# Designing a minibinder against a MobB domain

How can a small protein grip a surface where oily and aromatic side chains lie among charged ones? It must cover the nonpolar patches while offering partners to the polar groups it buries. Our target is a molybdopterin-guanine dinucleotide biosynthesis protein B (MobB) domain-containing protein from a Bacteroidota bacterium.

Target sequence: MKKAPKTIIISGTTRNVGKTTFACQLIEKYKSEGVTAIKISPHFHNLNSDADIIFSNNDFIIIKEHNFDGNKDSSRMLNAGAKEVFFIMTKDENLDEIVNYLFNIIDINTRIIIESAAIRRYIEPVFFYLLYNDEYSNIKHQNIDLDKFVDLRINSKDIL

Starting binder, 64 residues: QKIFLDLSDPSPDGFDEITETLAKFDPEKLELIEWIAEAQGKGNKKAKKVFYKALEDALERRQQ

In silico complex, binder last:
């Protein structure tokens, strides 16, 4: 497991619990340090023809986001003041390989904000958040092993 | 070492437990928790007041 002493990991109990909005608040807080933001999605989408693909194989795709004008979560992170933003499409089983690749191109000791639950299996961050709402208050079953690592559980109604 | 902040039902009876938990966190974790408590205070000033009093007491315990 890699120690990432300035990395903050944000997870949520469900979609649309406000993970990206909270990530953007953290990006704004730390932007003067230079923030690398990373969003990891299990869903594979068609890419625009001008997408900046940093790495791609049969299992996962790593994209560097440059577009400030979209409503995409990665564009919101750029607008929040992130120095650079990566969007990663992958299944969870590939995250160990992705972490090894990422930290060959990103200094692990810089301020990094990651929207992902499963990456906590491979990175020891300074802080691991779990956002929840009244309908979905528990960590997802597939991530129950990570519940013991959560530093703070936050009801999204209290911060968004 | 988990903190569950719920502004809809703040409990002053849990004050000592909160204080002991906060005293164990390193400074950067405390800074992040304090930043969250400011955001929470928008909707519940009473819960914010209880949290900051616990934080103050936790910091005093560390200096002893």
């Amino acid at each position: 497991m890699k120690k990432a002493p300035k990395t903050i990991i944000i997870s949520g109990t469900t979609r649309n619990v406000g993970k990206t909005t909270f990530a953007c608040q953290l990006i704004e807080k730390y932007k003067s340090e230079g923030v690398t933001a990373i969003k990891i999605s299990p869903h594979f989408h068609n890419l625009n023809s001008d997408a900046d693909i940093i790495f791609s194989n049969n299992d996962f795709i790593i994209i560097k986001e440059h577009n400030f004008d979209g409503n995409k979560d990665s564009s919101r992170m750029l607008n929040a003041g992130a120095k650079e933003v990566f969007f990663i499409m992958t299944k969870d089983e590939n995250l160990d390989e992705i972490v090894n690749y990422l930290f060959n191109i990103i200094d692990i000791n810089t301020r990094i904000i990651i929207e992902s639950a499963a990456i906590r299996r491979y990175i020891e961050p300074v802080f691991f958040y779990l956002l929840y709402n009244d309908e979905y208050s528990n960590i997802k079953h597939q991530n129950i092993d990570l519940d013991k690592f959560v530093d703070l559980r936050i009801n999204s109604k209290d911060i968004l | 070492q988990k903190i569950f902040l719920d502004l809809s039902d703040p409990s002053p009876d849990g004050f000592d437990e909160i204080t002991e938990t906060l005293a164990k966190f390193d400074p950067e974790k405390l800074e992040l928790i304090e930043w969250i408590a400011e955001a929470q205070g928008k909707g519940n000033k009473k819960a914010k007041k209880v949290f900051y009093k616990a934080l103050e007491d936790a910091l005093e315990r560390r200096q002893q």

All structures and outcomes here are computed, and none has been tested by experiment. Each variant is built on the best design so far, called the reference.

## 1. D6G, L32F and I33Y

Would you expect D6G, L32F and I33Y together to destabilise the complex?

Result: Yes, it is likely destabilised. In the reference, the binder's second helix lays L32 against target I8, Y30 and F127, and I33 against F127. Binder D6, in the N-terminal loop, has no steady partner. The variant has no reliable placement. Two new rings may crowd the patch, though glycine could also loosen the loop.

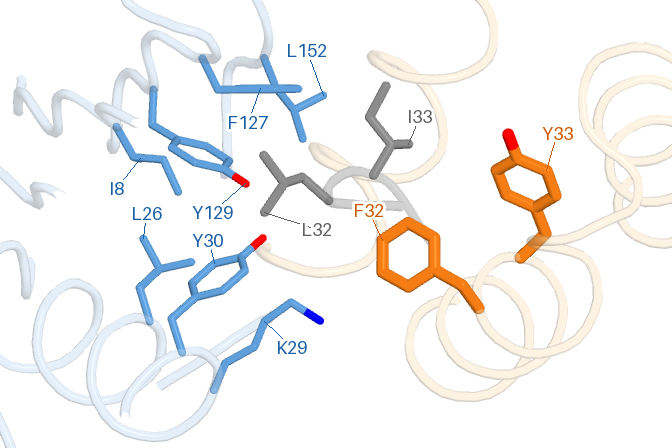
L32F and I33Y overlaid on the earlier pose near target I8, Y30 and F127, with old side chains gray, new ones orange and target residues blue. These views use one predicted model apiece and draw its polar contacts as dashes; the description keeps to bonds found in a majority of the models.

## 2. L7D

Which binds more strongly, L7D or the reference?

Result: The reference, by prediction. Binder L7 has no lasting target contact at this stage, yet with aspartate the docking becomes uncertain. The contacts do not explain this, although a negative charge near target D158 might be unwelcome.

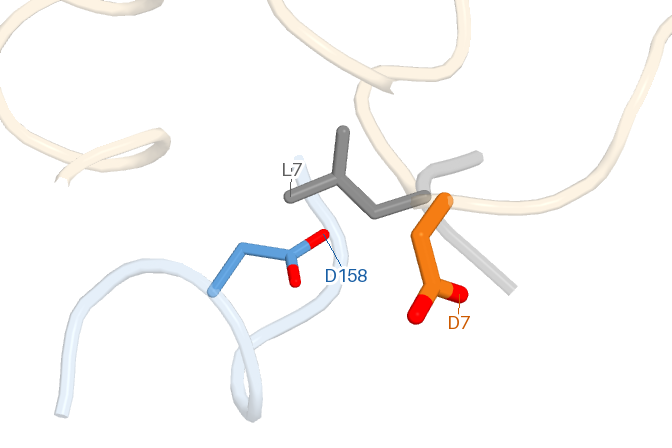
L7D with target D158.

## 3. F4P, L5I and I36S

How does a binder with F4P, L5I and I36S compare with the reference?

Result: It probably outperforms the reference, and all three changes carry forward. In the binder's loop, P4 keeps the contact with target R153, while I5 still rests on target L152 and adds a backbone-to-backbone hydrogen bond with R153.

On the helix, binder position 36 trades packing against target F22, Y129, L152 and I154 for a hydrogen bond to Y129. Binder E31 also gains a salt bridge with target K29, and binder Q40 reaches target I154. A smaller side chain may let the binder settle differently, but no single change can claim the credit.

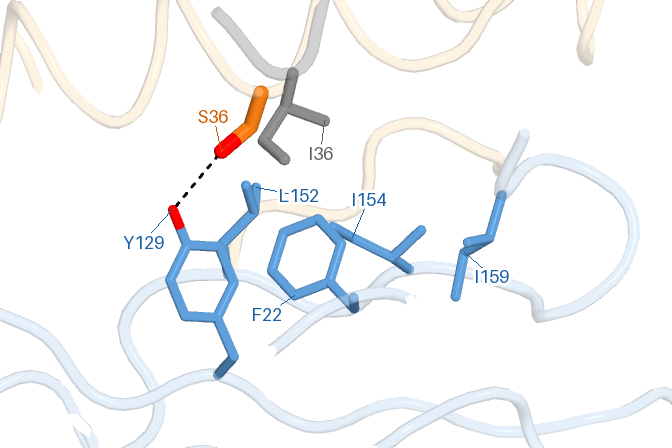
I36S among target F22, Y129, L152 and I154.

## 4. K2E, D6Y and E28R

How would you describe binding with K2E, D6Y and E28R?

Result: It is predicted to be far weaker. The reference has three salt bridges here: binder K2 to target D151, binder D6 to target R153, and binder E28 to target R111. D6 also hydrogen-bonds to target Y132. Reversing two charges and removing the third plausibly explains why no dependable pose emerges.

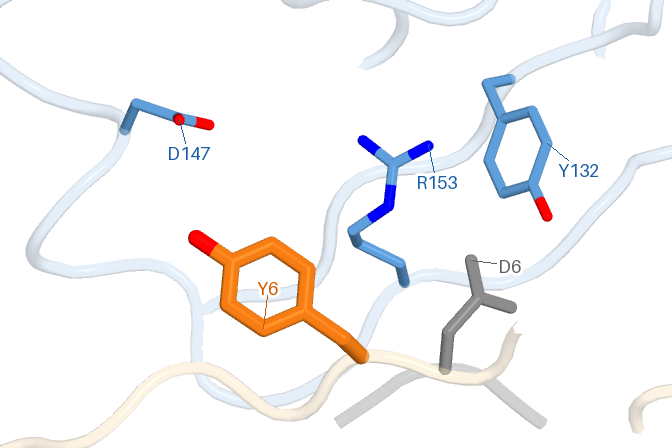
D6Y overlaid on the earlier pose, near target Y132 and R153.

## 5. I5K, E28F and S36T

What is your verdict on I5K, E28F and S36T: help, hindrance or neither?

Result: A predicted hindrance. Lysine brings charge where binder I5 meets target L152, phenylalanine cannot form the salt bridge to target R111, and threonine adds a methyl group beside the hydrogen bond to target Y129. The model cannot place this variant with confidence, and any of the three could be responsible.

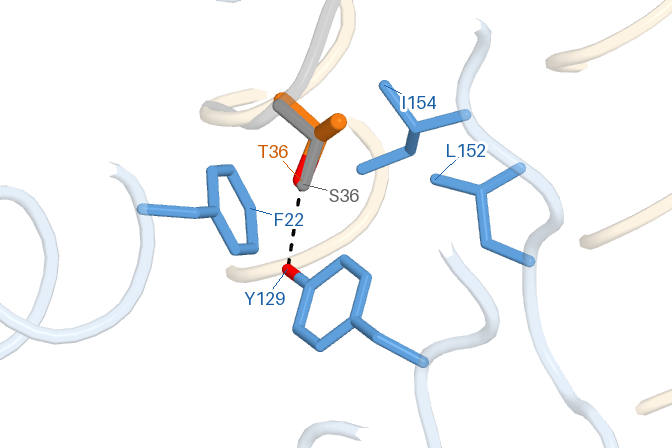
S36T near target F22, Y129, L152 and I154.

## 6. I33V

Would you expect I33V to destabilise the complex?

Result: Yes, and the predicted loss is large. Binder I33 lies against target F127. Valine is only one carbon smaller, yet no convincing pose remains. Being hydrophobic is apparently not enough here, and the side chain may need isoleucine's reach.

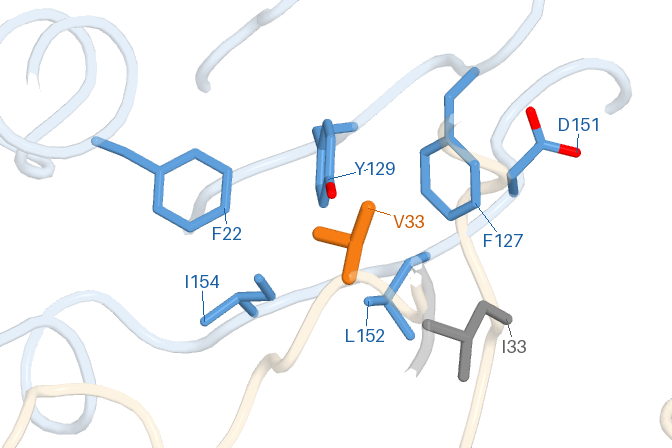
I33V overlaid on the earlier pose, near target F127 and L152.

## 7. G43I

How would you rank G43I against the reference?

Result: The reference is predicted to bind far more strongly. Binder G43, late in the second helix, only grazes target D158, and isoleucine leaves the binding arrangement unresolved. Glycine may permit a close approach, or a backbone shape, that a larger residue prevents.

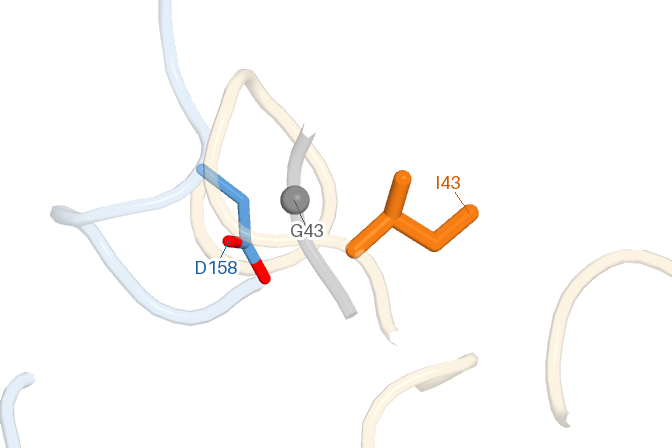
G43I overlaid on the earlier pose, beside target D158.

## 8. K29M

How does K29M affect this binder?

Result: It probably underperforms the reference. Binder K29 does two jobs: its hydrocarbon stem lies on target V126 and F127, and its charged tip pairs with target D151. Methionine keeps only the F127 contact. The binder shifts, and its P4 and I5 lose their hold on target R153 and L152, suggesting that the lysine helps position the whole interface.

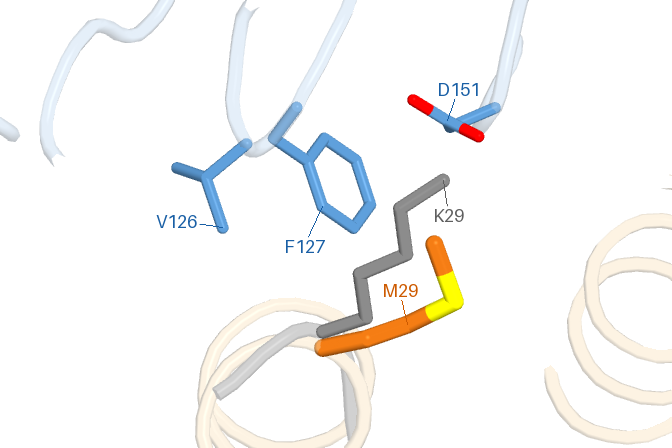
K29M with target V126, F127 and D151.

## 9. L7Y, G41R and G43N

How does a variant with L7Y, G41R and G43N bind?

Result: More weakly than the reference, in the model. In the reference, binder L7 now sits against target L152 and shares a backbone hydrogen bond with target R153, while binder G41 and G43 brush target L160 and D158. None of the replacements holds a steady contact. Losing the loop's attachment is a plausible cost, though the glycine changes may contribute.

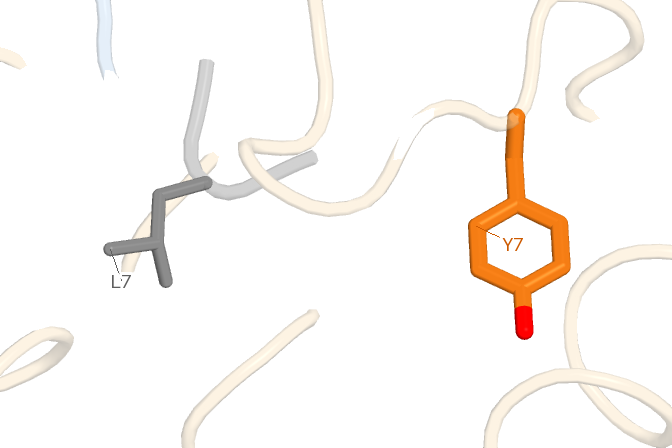
L7Y with the old binder overlaid on the new pose and no target residue close enough to draw.

## 10. E31D, I33P and Q40A

Are E31D, I33P and Q40A a help, a hindrance or neither?

Result: A large predicted hindrance, with no trustworthy pose. Aspartate shortens the binder's reach toward target K29, and alanine removes most of the side chain that meets target I154 and D158. Proline, lacking a backbone NH, may disrupt the helix just where it faces target F127. These effects cannot be separated.

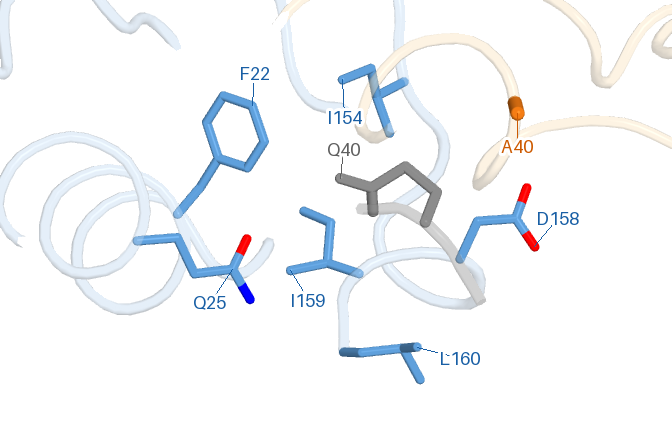
Q40A overlaid on the earlier pose, near target I154 and D158.

## 11. A39K

Would you expect A39K to destabilise the complex?

Result: No, it is likely stabilised, and this variant becomes the reference. Binder A39 has no steady partner, whereas lysine stretches from the helix to lie against target Q25. Binder I33 gains target L152, and binder N44 hydrogen-bonds to target D158, although binder Q40 leaves target I154. With no new salt bridge, the benefit may come from length and slight repacking.

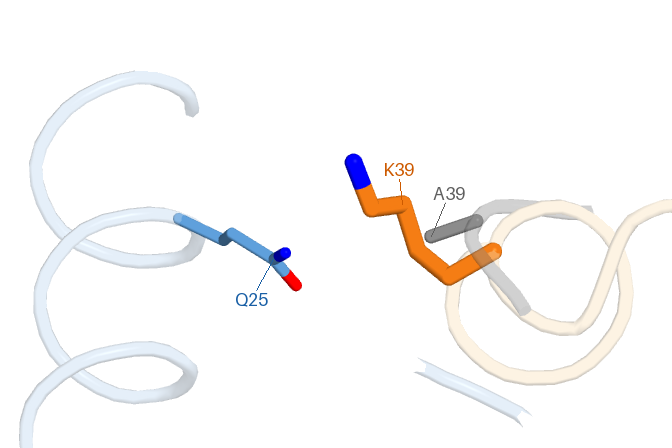
A39K beside target Q25.

## 12. S8P

Which binds more strongly, S8P or the reference?

Result: The reference appears stronger in the prediction. Binder S8 hydrogen-bonds to target D158 and to the backbone of target N155. Proline has neither a hydroxyl nor a backbone NH to donate, and keeps no steady contact. The pose moves, and binder I5 and D6 lose their hydrogen bonds to target R153 and Y132. Serine seems to secure this stretch of loop.

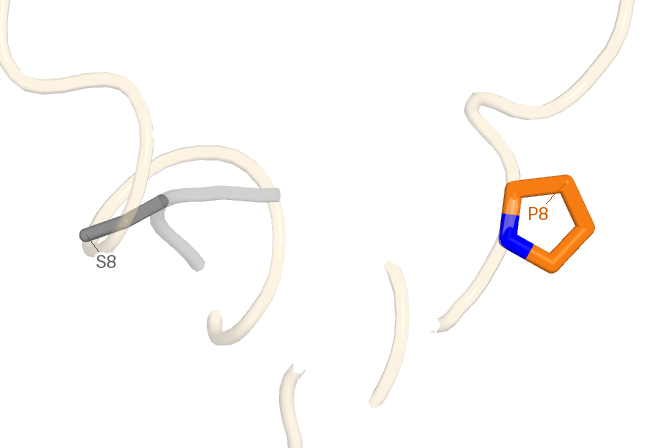
S8P with the old binder overlaid on the new pose and no target residue close enough to draw.

## 13. K2F, L32V and W35N

How would you evaluate K2F, L32V and W35N?

Result: The variant probably falls far below the reference, and its placement is uncertain. Binder W35 spreads across target F22, Q25, L26 and K29, a surface asparagine is too small to cover. Valine also shrinks the side chain facing target I8, Y30 and F127. Lost nonpolar packing is a reasonable suspect, but phenylalanine may also disturb the hydrogen bond from binder position 2 to the backbone of target V150.

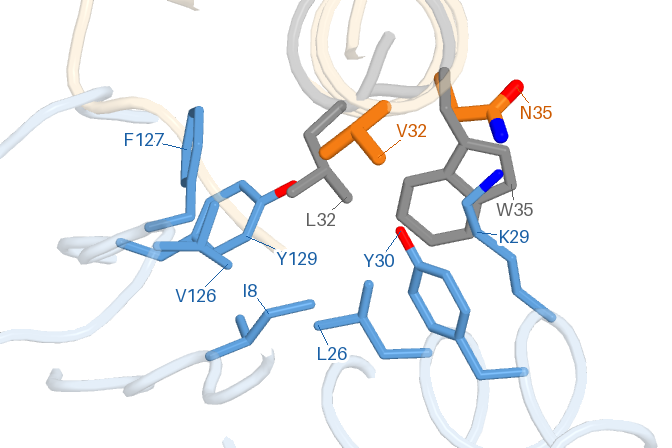
L32V and W35N overlaid on the earlier pose, near target I8, L26, K29, Y30 and F127.

## 14. K29R, L32M and N44D

How does binding change with K29R, L32M and N44D?

Result: It is predicted to weaken. Binder R29 retains target D151 and F127, but exchanges packing on target V126 for a hydrogen bond to its backbone. Binder M32 swaps target Y30 for Y129. Binder D44 loses the hydrogen bond to target D158, perhaps because like charges repel. Elsewhere, binder Q40 regains target I154, while binder S8 stops packing against target N155. Keeping the salt bridge does not guarantee the outcome.

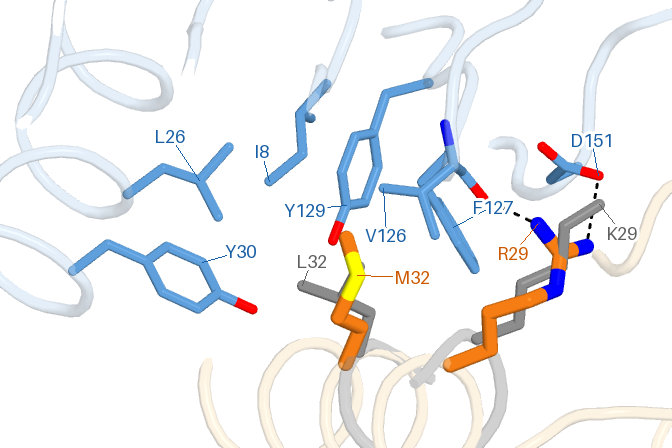
K29R and L32M near target I8, Y30, V126, F127, Y129 and D151.

## 15. K2H, L32I and Q40H

What is your verdict on K2H, L32I and Q40H?

Result: A predicted help, so all three join the reference. Binder H2 keeps the hydrogen bond to the backbone of target V150 and adds both a backbone bond and packing at target K148. Binder I32 retains target I8 and F127, trading Y30 for V126 and Y129.

Where binder Q40 only skimmed target D158 and I159, histidine lies against target F22 and I159 and hydrogen-bonds to target Q25. A flat, polar ring seems suited to this mixed surface. Binder N44 loses its bond to D158, and the net gain belongs to the set.

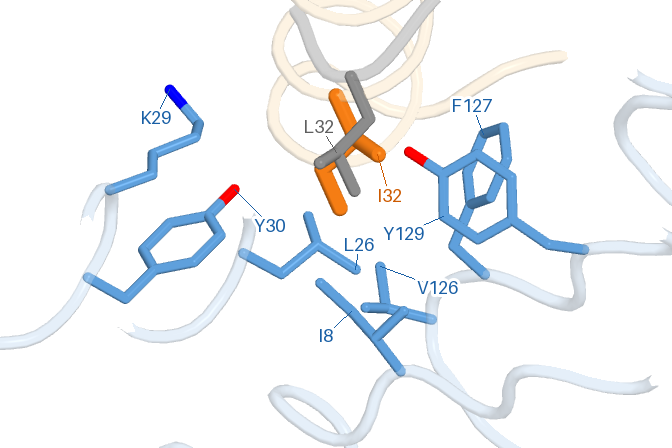
L32I among target I8, Y30, V126, F127 and Y129.

## 16. S11E

Would you expect S11E to destabilise the complex?

Result: No, it is likely stabilised, and the change is kept. Neither residue at this binder loop position touches the target steadily, so contacts offer no explanation. An effect on loop shape or overall charge is only conjecture.

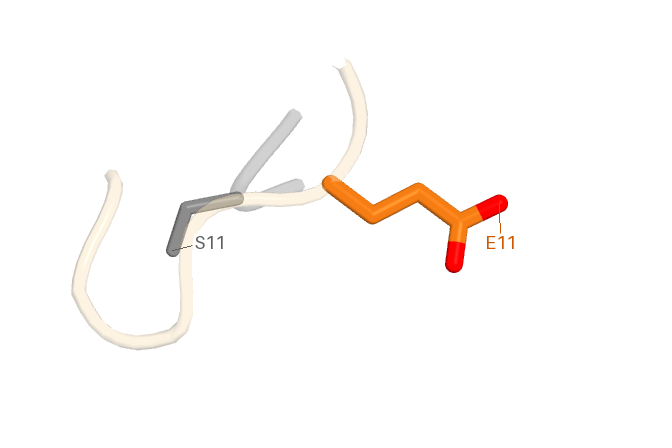
S11E, with no target residue close enough to draw.

## 17. Q1H, A23V and F25Y

How would you rank Q1H, A23V and F25Y against the reference?

Result: The reference is computed to bind far more strongly. Binder positions 1 and 23 have no steady partner before or after. Binder F25 brushes target F127 and D151, and tyrosine brushes only D151. Binder I33 loses target L152, while binder H40 picks up target I159. Such small differences hardly explain the drop, which might involve the binder's own fold.

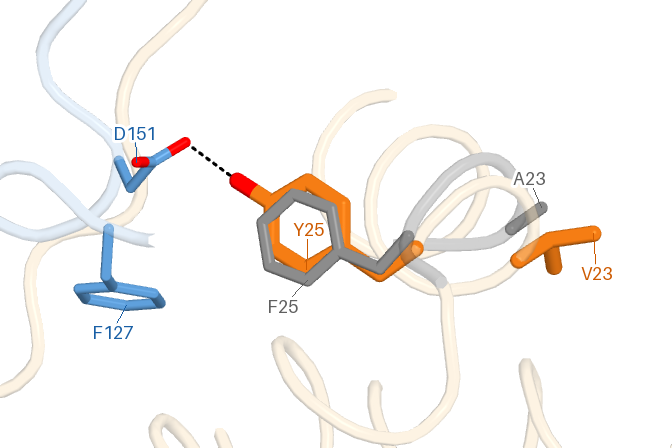
A23V and F25Y, with target F127 and D151.

## What this target wants

Variant 16 is the overall best, with a confidently modelled interface and a large predicted gain over the start. It carries K2H, F4P, L5I, S11E, L32I, I36S, A39K and Q40H.

Final binder: QHIPIDLSDPEPDGFDEITETLAKFDPEKLEIIEWSAEKHGKGNKKAKKVFYKALEDALERRQQ

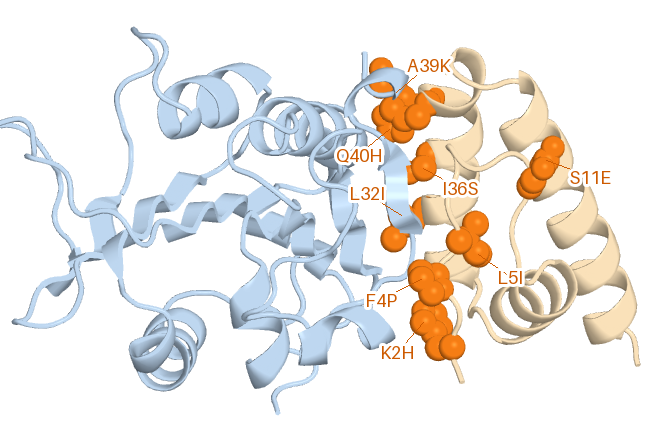
The whole final complex, with the target pale blue, the binder pale orange and side chains that differ from the start as orange spheres.

The predictions favor a binder with two gripping surfaces. Its N-terminal loop runs along a target strand, with nonpolar I5 and L7 resting on target L152 and bonding to the backbone of R153. Binder H2, acidic D6 and hydroxyl-bearing S8 add polar attachments to target V150, R153 and D158, respectively.

On the binder's helix, the predictions favor isoleucines at 32 and 33 over target F127, a broad aromatic at 35 over target L26, and a small hydroxyl at 36 for target Y129. Binder K39 and H40 extend the contact to target Q25, while acidic E28 and basic K29 pair with target R111 and D151.

Single changes argue against shortening binder I33, neutralising K29, enlarging G43, or placing aspartate at 7 or proline at 8. Grouped changes suggest, less firmly, avoiding charge reversals at salt bridges, aromatics at 32 and 33, and the loss of W35.